User: The target is a NIPSNAP family protein from an unclassified Pseudomonas. How can an 83-residue minibinder grip a helical surface where small nonpolar patches lie between charged side chains?

Target: MITCHLKYQIDPYQIEAFEHYSKLWIGIVNRMGGTHHGYFLPAEGASNVAYCLFSFPSLSDYERYRKESETDPECISTFALAQEKRFIVSSERTFLRPVLD

Starting binder: SIANISLKELLRILVKMLKAPPEGRRKAFIFLIRLLQALLKKEKEKEEDDDDDDDDEAEEIEEKIRLAAIMIRIFMKDPNFHH

Modelled complex:
């Protein structure tokens, strides 16, 4: 089991667009062999930072998911939405070993 | 709903969009995103309907999805897209 942690720098004027985007990715990851643990949007503190966590059985499963996403129509429309609206300024991806009880 | 567009009409629109100036290409890109999202929603509704008599409609929806996805990928890779 491997967990991907994403930290996003987002446009605070487009939080609603980012929220819509996040709901699409929760569905996509769950459909494509992963387990999505959720997105976490600004509530208190910084207005422009969000996080998400999702897991795959292995790094090889994650790599296969990434390759398949390049031709998956739902992934394509979701990537294109982010490119057009530019609500993500930057992101940082970290792969972690989960400890879940 | 834009998801009801015929495949023939979609092809005509896409040919016109490919020849459009940069501002028209941005509008085409937004249209393709909305269209693909609507088609994917319609596809999910057909899978829930479990009606075998509508296989021709399901096949046409799949063809539209494939075409829209290909066109979006083309627009995303076009170096002139953002001008």
């Amino acid at each position: 089991m491997i967990t991907c942690h994403l930290k996003y720098q987002i446009d605070p004027y487009q939080i609603e667009a980012f929220e819509h985007y996040s709901k699409l990715w929760i569905g996509i990851v769950n459909r494509m062999g992963g387990t999505h643990h959720g997105y976490f949007l600004p509530a208190e503190g910084a207005s422009n930072v969000a996080y998400c966590l999702f897991s795959f059985p292995s790094l090889s499963d994650y790599e296969r998911y990434r390759k398949e996403s390049e031709t998956d129509p739902e992934c394509i429309s979701t990537f294109a939405l982010a490119q057009e609206k530019r609500f993500i300024v930057s992101s940082e991806r970290t792969f972690l070993r989960p400890v879940l009880d | 709903s834009i998801a009801n567009i015929s495949l023939k009409e979609l092809l005509r629109i896409l040919v016109k969009m490919l020849k459009a100036p940069p501002e028209g290409r941005r509008k085409a890109f937004i249209f393709l995103i909305r269209l693909l999202q609507a088609l994917l929603k319609k596809e999910k509704e057909k899978e829930e309907d479990d009606d075998d008599d509508d296989d021709d409609e399901a096949e046409e929806i799949e063809e539209k999805i494939r075409l829209a996805a290909i066109m979006i990928r083309i627009f995303m890779k076009d170096p002139n897209f953002h001008h």

Advisor: It has to cover the nonpolar patches while giving the polar groups partners. The starting binder lays its second and third helices and a loop against the target's Pro73, Ile76, Phe79 and Ala80, and forms salt bridges to the target's Glu74 and Glu84. All structures and changes in binding here are computed, not measured. Each candidate is compared with the template, the best design so far.

User: What happens with proline in place of the binder's Ala69 and tyrosine in place of Phe81?

Advisor: This candidate is far less likely to bind, by the model. Binder Ala69 rests on target Pro73, while Phe81, in the loop, has no steady contact. No reliable pose emerges for the pair. Proline may disrupt the third helix, but the two effects cannot be separated.

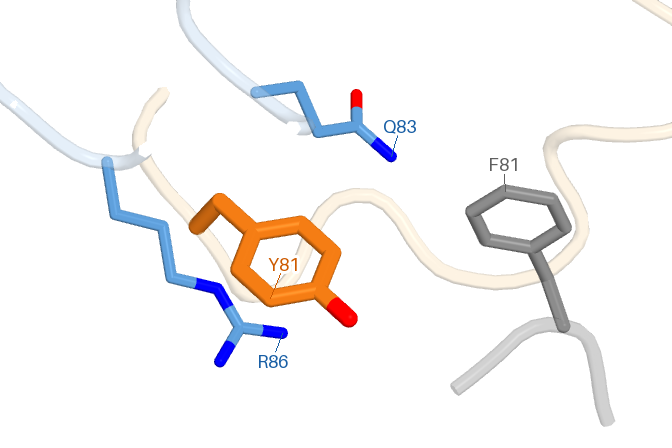
Tyrosine in place of binder Phe81, overlaid on the template's pose near target Gln83 and Arg86, with the old side chain gray, the new one orange and target residues blue. Throughout, dashed lines are the polar contacts of just the one model drawn; a bond that most other predictions lack is treated as absent in the text.

User: And leucine in place of the binder's Met76?

Advisor: That is predicted to boost binding. Like methionine, leucine sits against the target's Phe79, Ala80 and Gln83, and the backbone of binder Lys77 gains a hydrogen bond to that glutamine. A branched, less flexible side chain may steady the loop. This becomes the template.

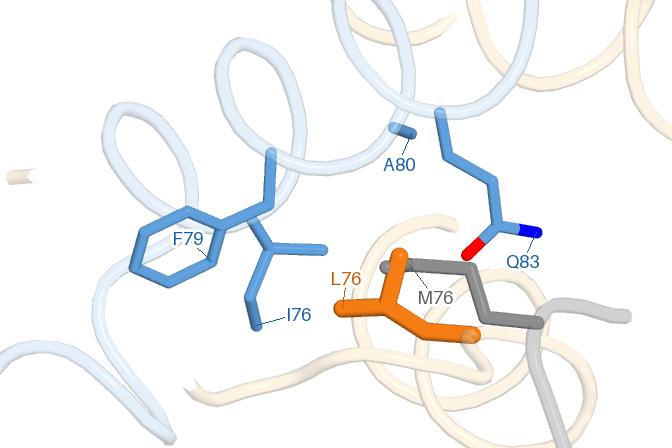
Leucine in place of binder Met76, with target Ile76, Phe79, Ala80 and Gln83.

User: What about glutamine in place of Asn80 in the binder's loop?

Advisor: The predicted effect is strongly negative. Asparagine only grazes the target's Arg66 and Arg93, yet lengthening it by one carbon leaves the model unable to place the binder confidently. Such faint contacts do not explain the result.

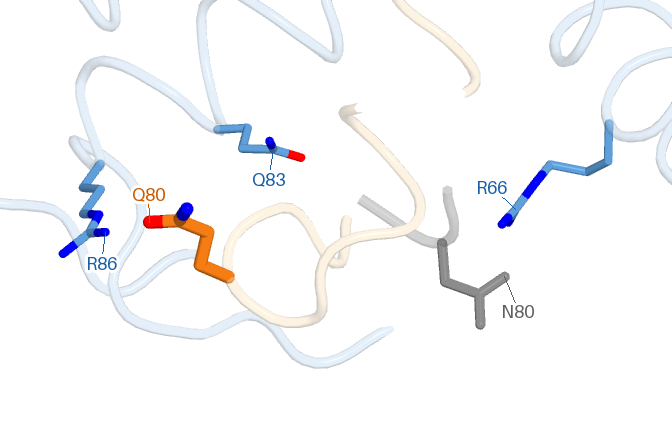
Glutamine in place of binder Asn80, overlaid on the template's pose near target Arg66, Gln83 and Arg86.

User: Suppose the binder has tyrosine in place of Arg26 and histidine in place of Arg73?

Advisor: Together they are predicted to be very harmful. Arg26, in the second helix, forms a salt bridge with target Glu84, and Arg73, in the third, hydrogen-bonds to the backbone of target Glu70. The candidate has no dependable pose. Both replacements give up arginine's reach and reliable charge, and either could be responsible.

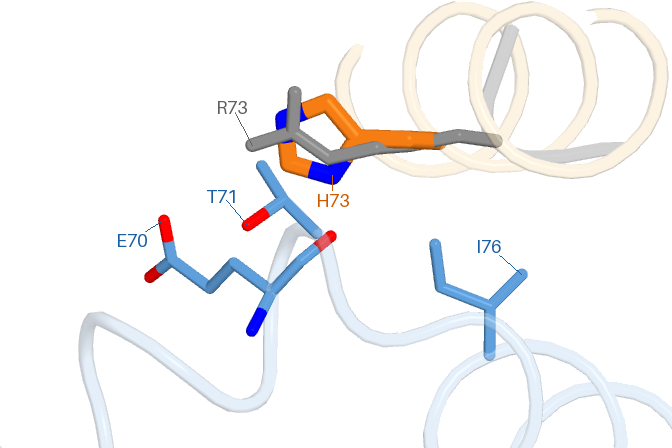
Histidine in place of binder Arg73, with target Glu70, Thr71 and Ile76.

User: How does glutamine in place of the binder's Ala69 fare?

Advisor: It is predicted to diminish binding sharply. Alanine's methyl group meets target Pro73, and with glutamine no convincing complex forms. The helices probably approach too closely here for a long polar side chain.

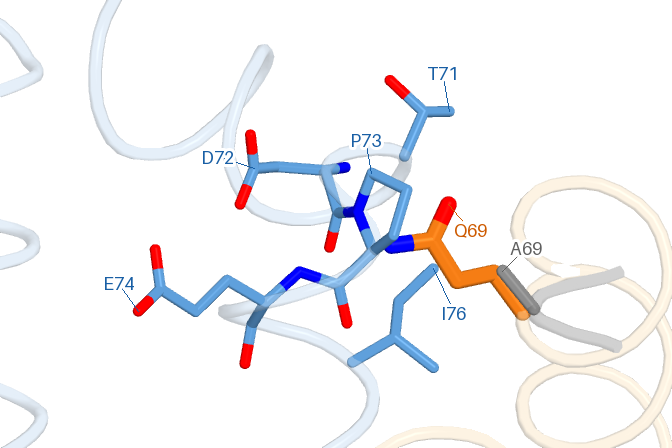
Glutamine in place of binder Ala69, overlaid on the template's pose near target Pro73 and Ile76.

User: What of tyrosine in place of the binder's Ile65, with serine in place of Lys77?

Advisor: By the model, binding is much less likely. Ile65, in the third helix, touches target Pro73, and Lys77 bonds to target Gln83 through its backbone. The new arrangement is too uncertain to read. Serine could in principle keep that bond and tyrosine might crowd the proline, but neither change is seen alone.

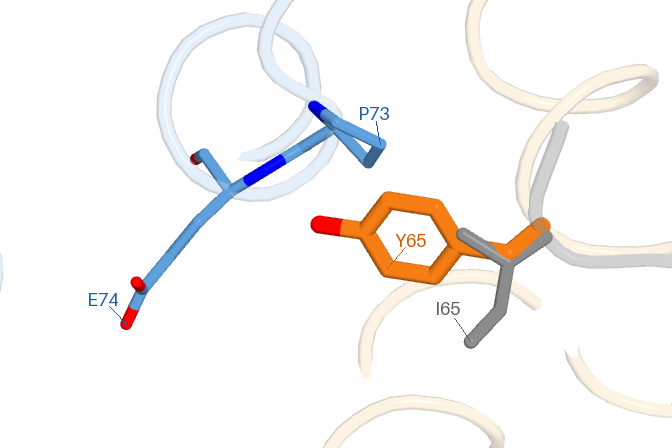
Tyrosine in place of binder Ile65, overlaid on the template's pose near target Pro73 and Glu74.

User: And leucine in place of Ile33 in the binder's second helix?

Advisor: The model predicts a strongly negative effect. Isoleucine lies against the target's Ala80 and Glu84, whereas leucine gives no trustworthy pose. The two are the same size, so the position of the branch may matter.

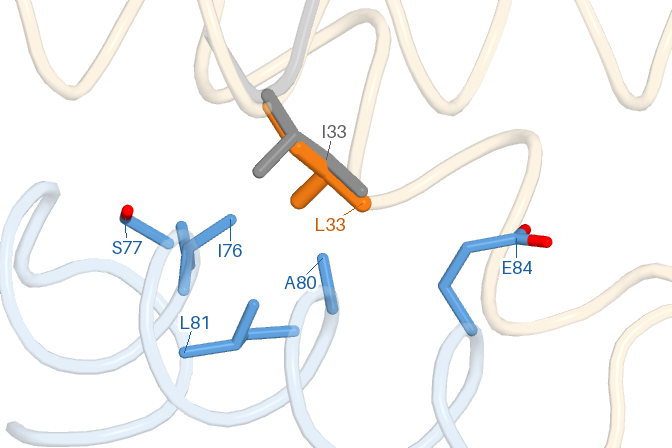
Leucine in place of binder Ile33, overlaid on the template's pose near target Ala80 and Glu84.

User: What does lysine in place of the binder's Arg73 do?

Advisor: It makes the candidate far less likely to bind, by the model, and leaves its placement unresolved. Lysine keeps the positive charge, so the hydrogen bond to the backbone of target Glu70 may depend on arginine's longer reach and flat guanidinium group.

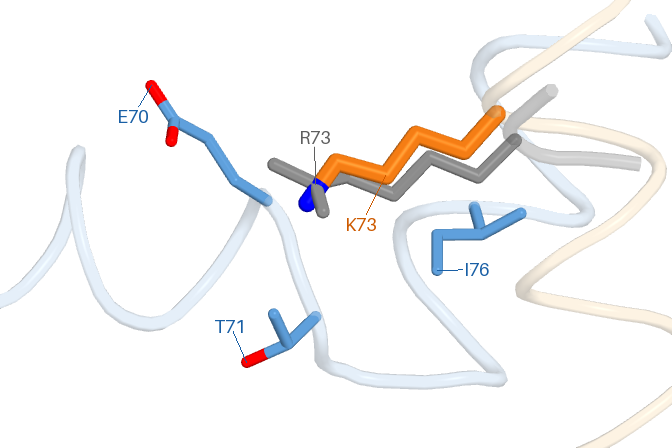
Lysine in place of binder Arg73, overlaid on the template's pose near target Glu70, Thr71 and Ile76.

User: How about isoleucine in place of the binder's Phe81?

Advisor: This change is predicted to be helpful. Phenylalanine only brushes target Phe79. With isoleucine, the backbone at this position hydrogen-bonds to Ser91 and Arg93 on a target strand, although binder His82 loses its backbone bond to target Tyr21. Isoleucine favors extended backbones, which may help the loop lie along the strand. The template now carries Leu76 and Ile81.

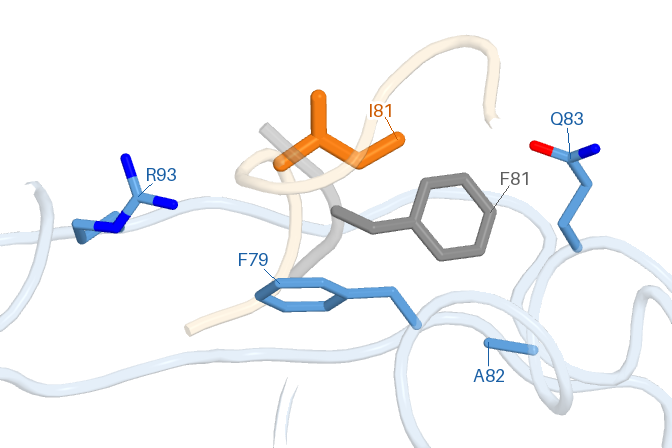
Isoleucine in place of binder Phe81, with target Phe79, Ala82, Gln83 and Arg93.

User: What if the binder takes tryptophan in place of Arg26 and arginine in place of Glu43?

Advisor: The pair is predicted to diminish binding. Tryptophan rests on target Glu84 without the salt bridge, and position 43, in the same helix, goes from no steady contact to skimming target Glu74. Binder Arg34 and Arg73 gain salt bridges to target Glu84 and Glu70, respectively, but Arg34 also nears the like charge of target Lys85. Binder Phe29, Leu36 and Asn80 each lose a contact, so the new bridges apparently fail to compensate.

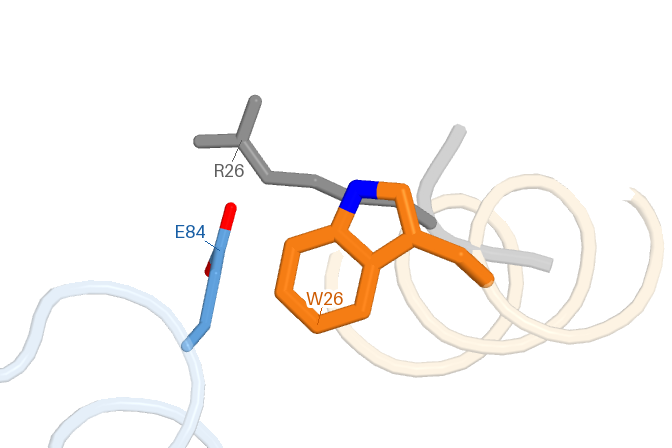
Tryptophan in place of binder Arg26, with target Glu84.

User: And tryptophan in place of the binder's Arg26, with methionine in place of His83?

Advisor: Here the predicted effect is severely negative, with no credible pose. Tryptophan removes the charge that pairs with target Glu84. His83, at the binder's tip, nestles against the target's Trp25, Tyr65 and Phe79, hydrogen-bonds to Tyr65, and makes backbone bonds with Tyr62, Arg66 and Arg93. This candidate cannot show which change matters more.

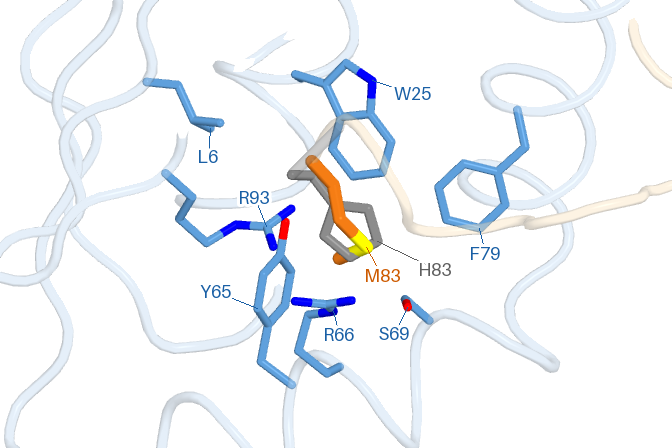
Methionine in place of binder His83, with target Trp25, Tyr65, Phe79 and Arg93.

User: What about isoleucine in place of the binder's Phe29?

Advisor: Binding is predicted to diminish greatly. The ring, on the second helix, covers the target's Ala80 and Glu84, and without it the model finds no firm placement. Isoleucine may be too short to span that surface.

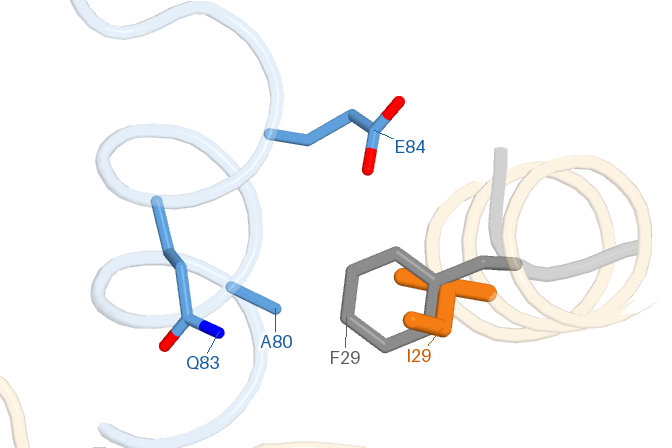
Isoleucine in place of binder Phe29, with target Ala80, Gln83 and Glu84.

User: And valine in place of Ile72 in the binder's third helix?

Advisor: That is predicted to be very harmful. Isoleucine meets target Ile76, while the valine candidate has no reliable pose. Losing one carbon may leave a gap in this nonpolar contact.

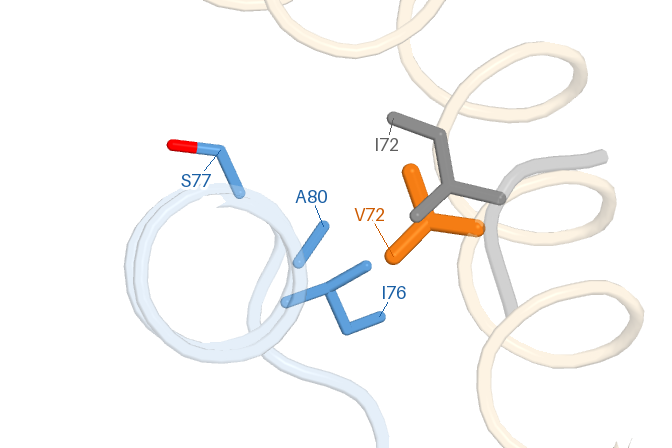
Valine in place of binder Ile72, overlaid on the template's pose near target Ile76, Ser77 and Ala80.

User: How does phenylalanine in place of the binder's Ile33 turn out?

Advisor: By the model, it is far less likely to bind, and no clear complex emerges. Taken with the leucine result, this suggests that the spot over target Ala80 and Glu84 needs isoleucine's shape, beyond simply being nonpolar.

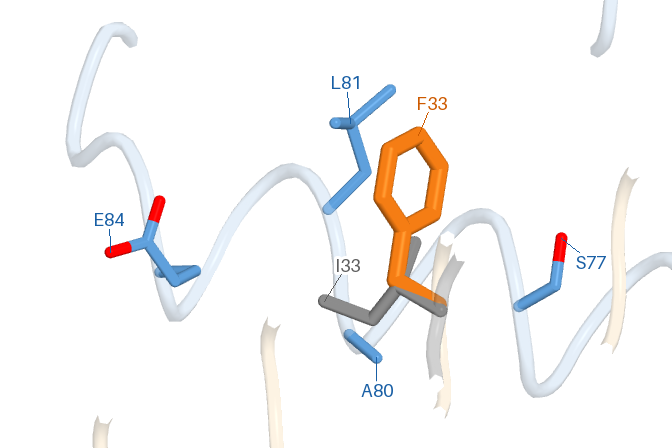
Phenylalanine in place of binder Ile33, overlaid on the template's pose near target Ala80 and Glu84.

User: What about valine in place of the binder's Ile30, with methionine in place of His83?

Advisor: The predicted effect is positive. Valine, in the second helix, keeps the contact with target Glu84. Methionine retains the target's Trp25, Tyr65 and Phe79, adds packing on Arg66 and Ser69, and keeps only the Tyr62 backbone bond from histidine's hydrogen bonds. Binder Asn80 trades a hydrogen bond to target Ser69 for one to Arg66 and now touches Phe79, while binder His82 settles on target Ser91. A flexible nonpolar chain plausibly suits this aromatic pocket, though neither change earns the credit alone. Both join the template.

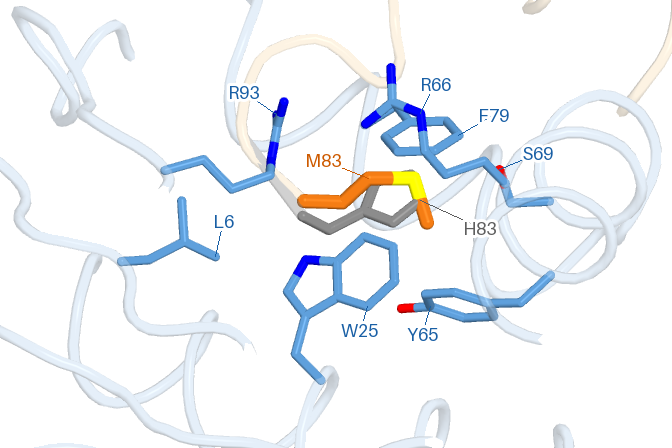
Methionine in place of binder His83, with target Trp25, Tyr65, Arg66, Ser69 and Phe79.

User: And tryptophan in place of the binder's Arg26 on its own?

Advisor: It is predicted to be strongly harmful. The ring lies on target Glu84, but the salt bridge is gone, and binder His82 loses its packing on target Ser91. Every candidate lacking Arg26 falls behind, which suggests that the charge matters here.

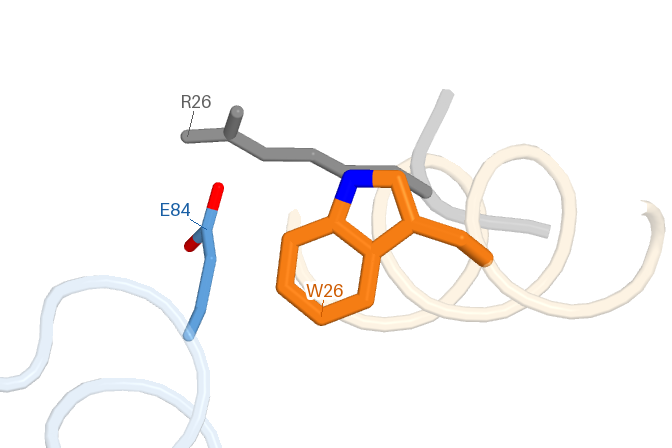
Tryptophan in place of binder Arg26, with target Glu84.

User: Which design comes out best, and what does this target want?

Advisor: The template with Val30, Leu76, Ile81 and Met83 is best. It has a confidently modelled interface and is predicted to be far more likely to bind than the starting design.

Final binder: SIANISLKELLRILVKMLKAPPEGRRKAFVFLIRLLQALLKKEKEKEEDDDDDDDDEAEEIEEKIRLAAIMIRIFLKDPNIHM

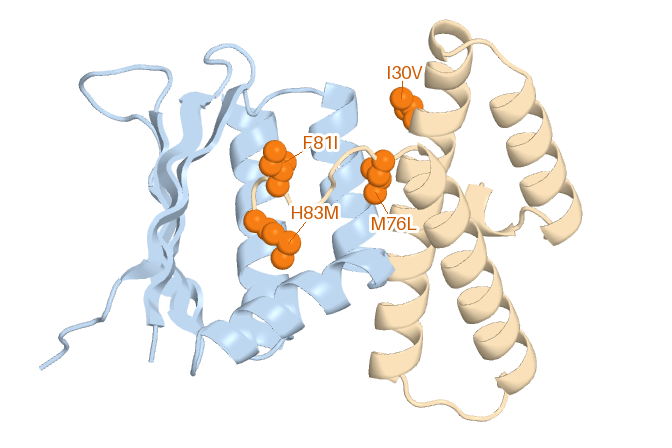
The final complex, with the target pale blue, the binder pale orange and side chains that differ from the start as orange spheres.

The predictions favor closely fitted nonpolar side chains along the target's helix. The binder's Phe29 and Ile33 cover target Ala80 and Glu84, its Leu36, Leu40, Ile65 and small Ala69 surround target Pro73, and its Ile72 meets target Ile76. Arginine is preferred at binder positions 26 and 73, for target Glu84 and the backbone of target Glu70.

In the binder's loop, they favor Leu76 against target Phe79, the short amide of Asn80 by target Arg66, and Ile81 with its backbone bonded to target Arg93. Met83, seen to help only alongside Val30, sits in the target's aromatic pocket. They argue against aromatic replacements for the arginines, a long polar chain at binder position 69, and even modest changes of length or branching at binder positions 33, 72, 73 and 80.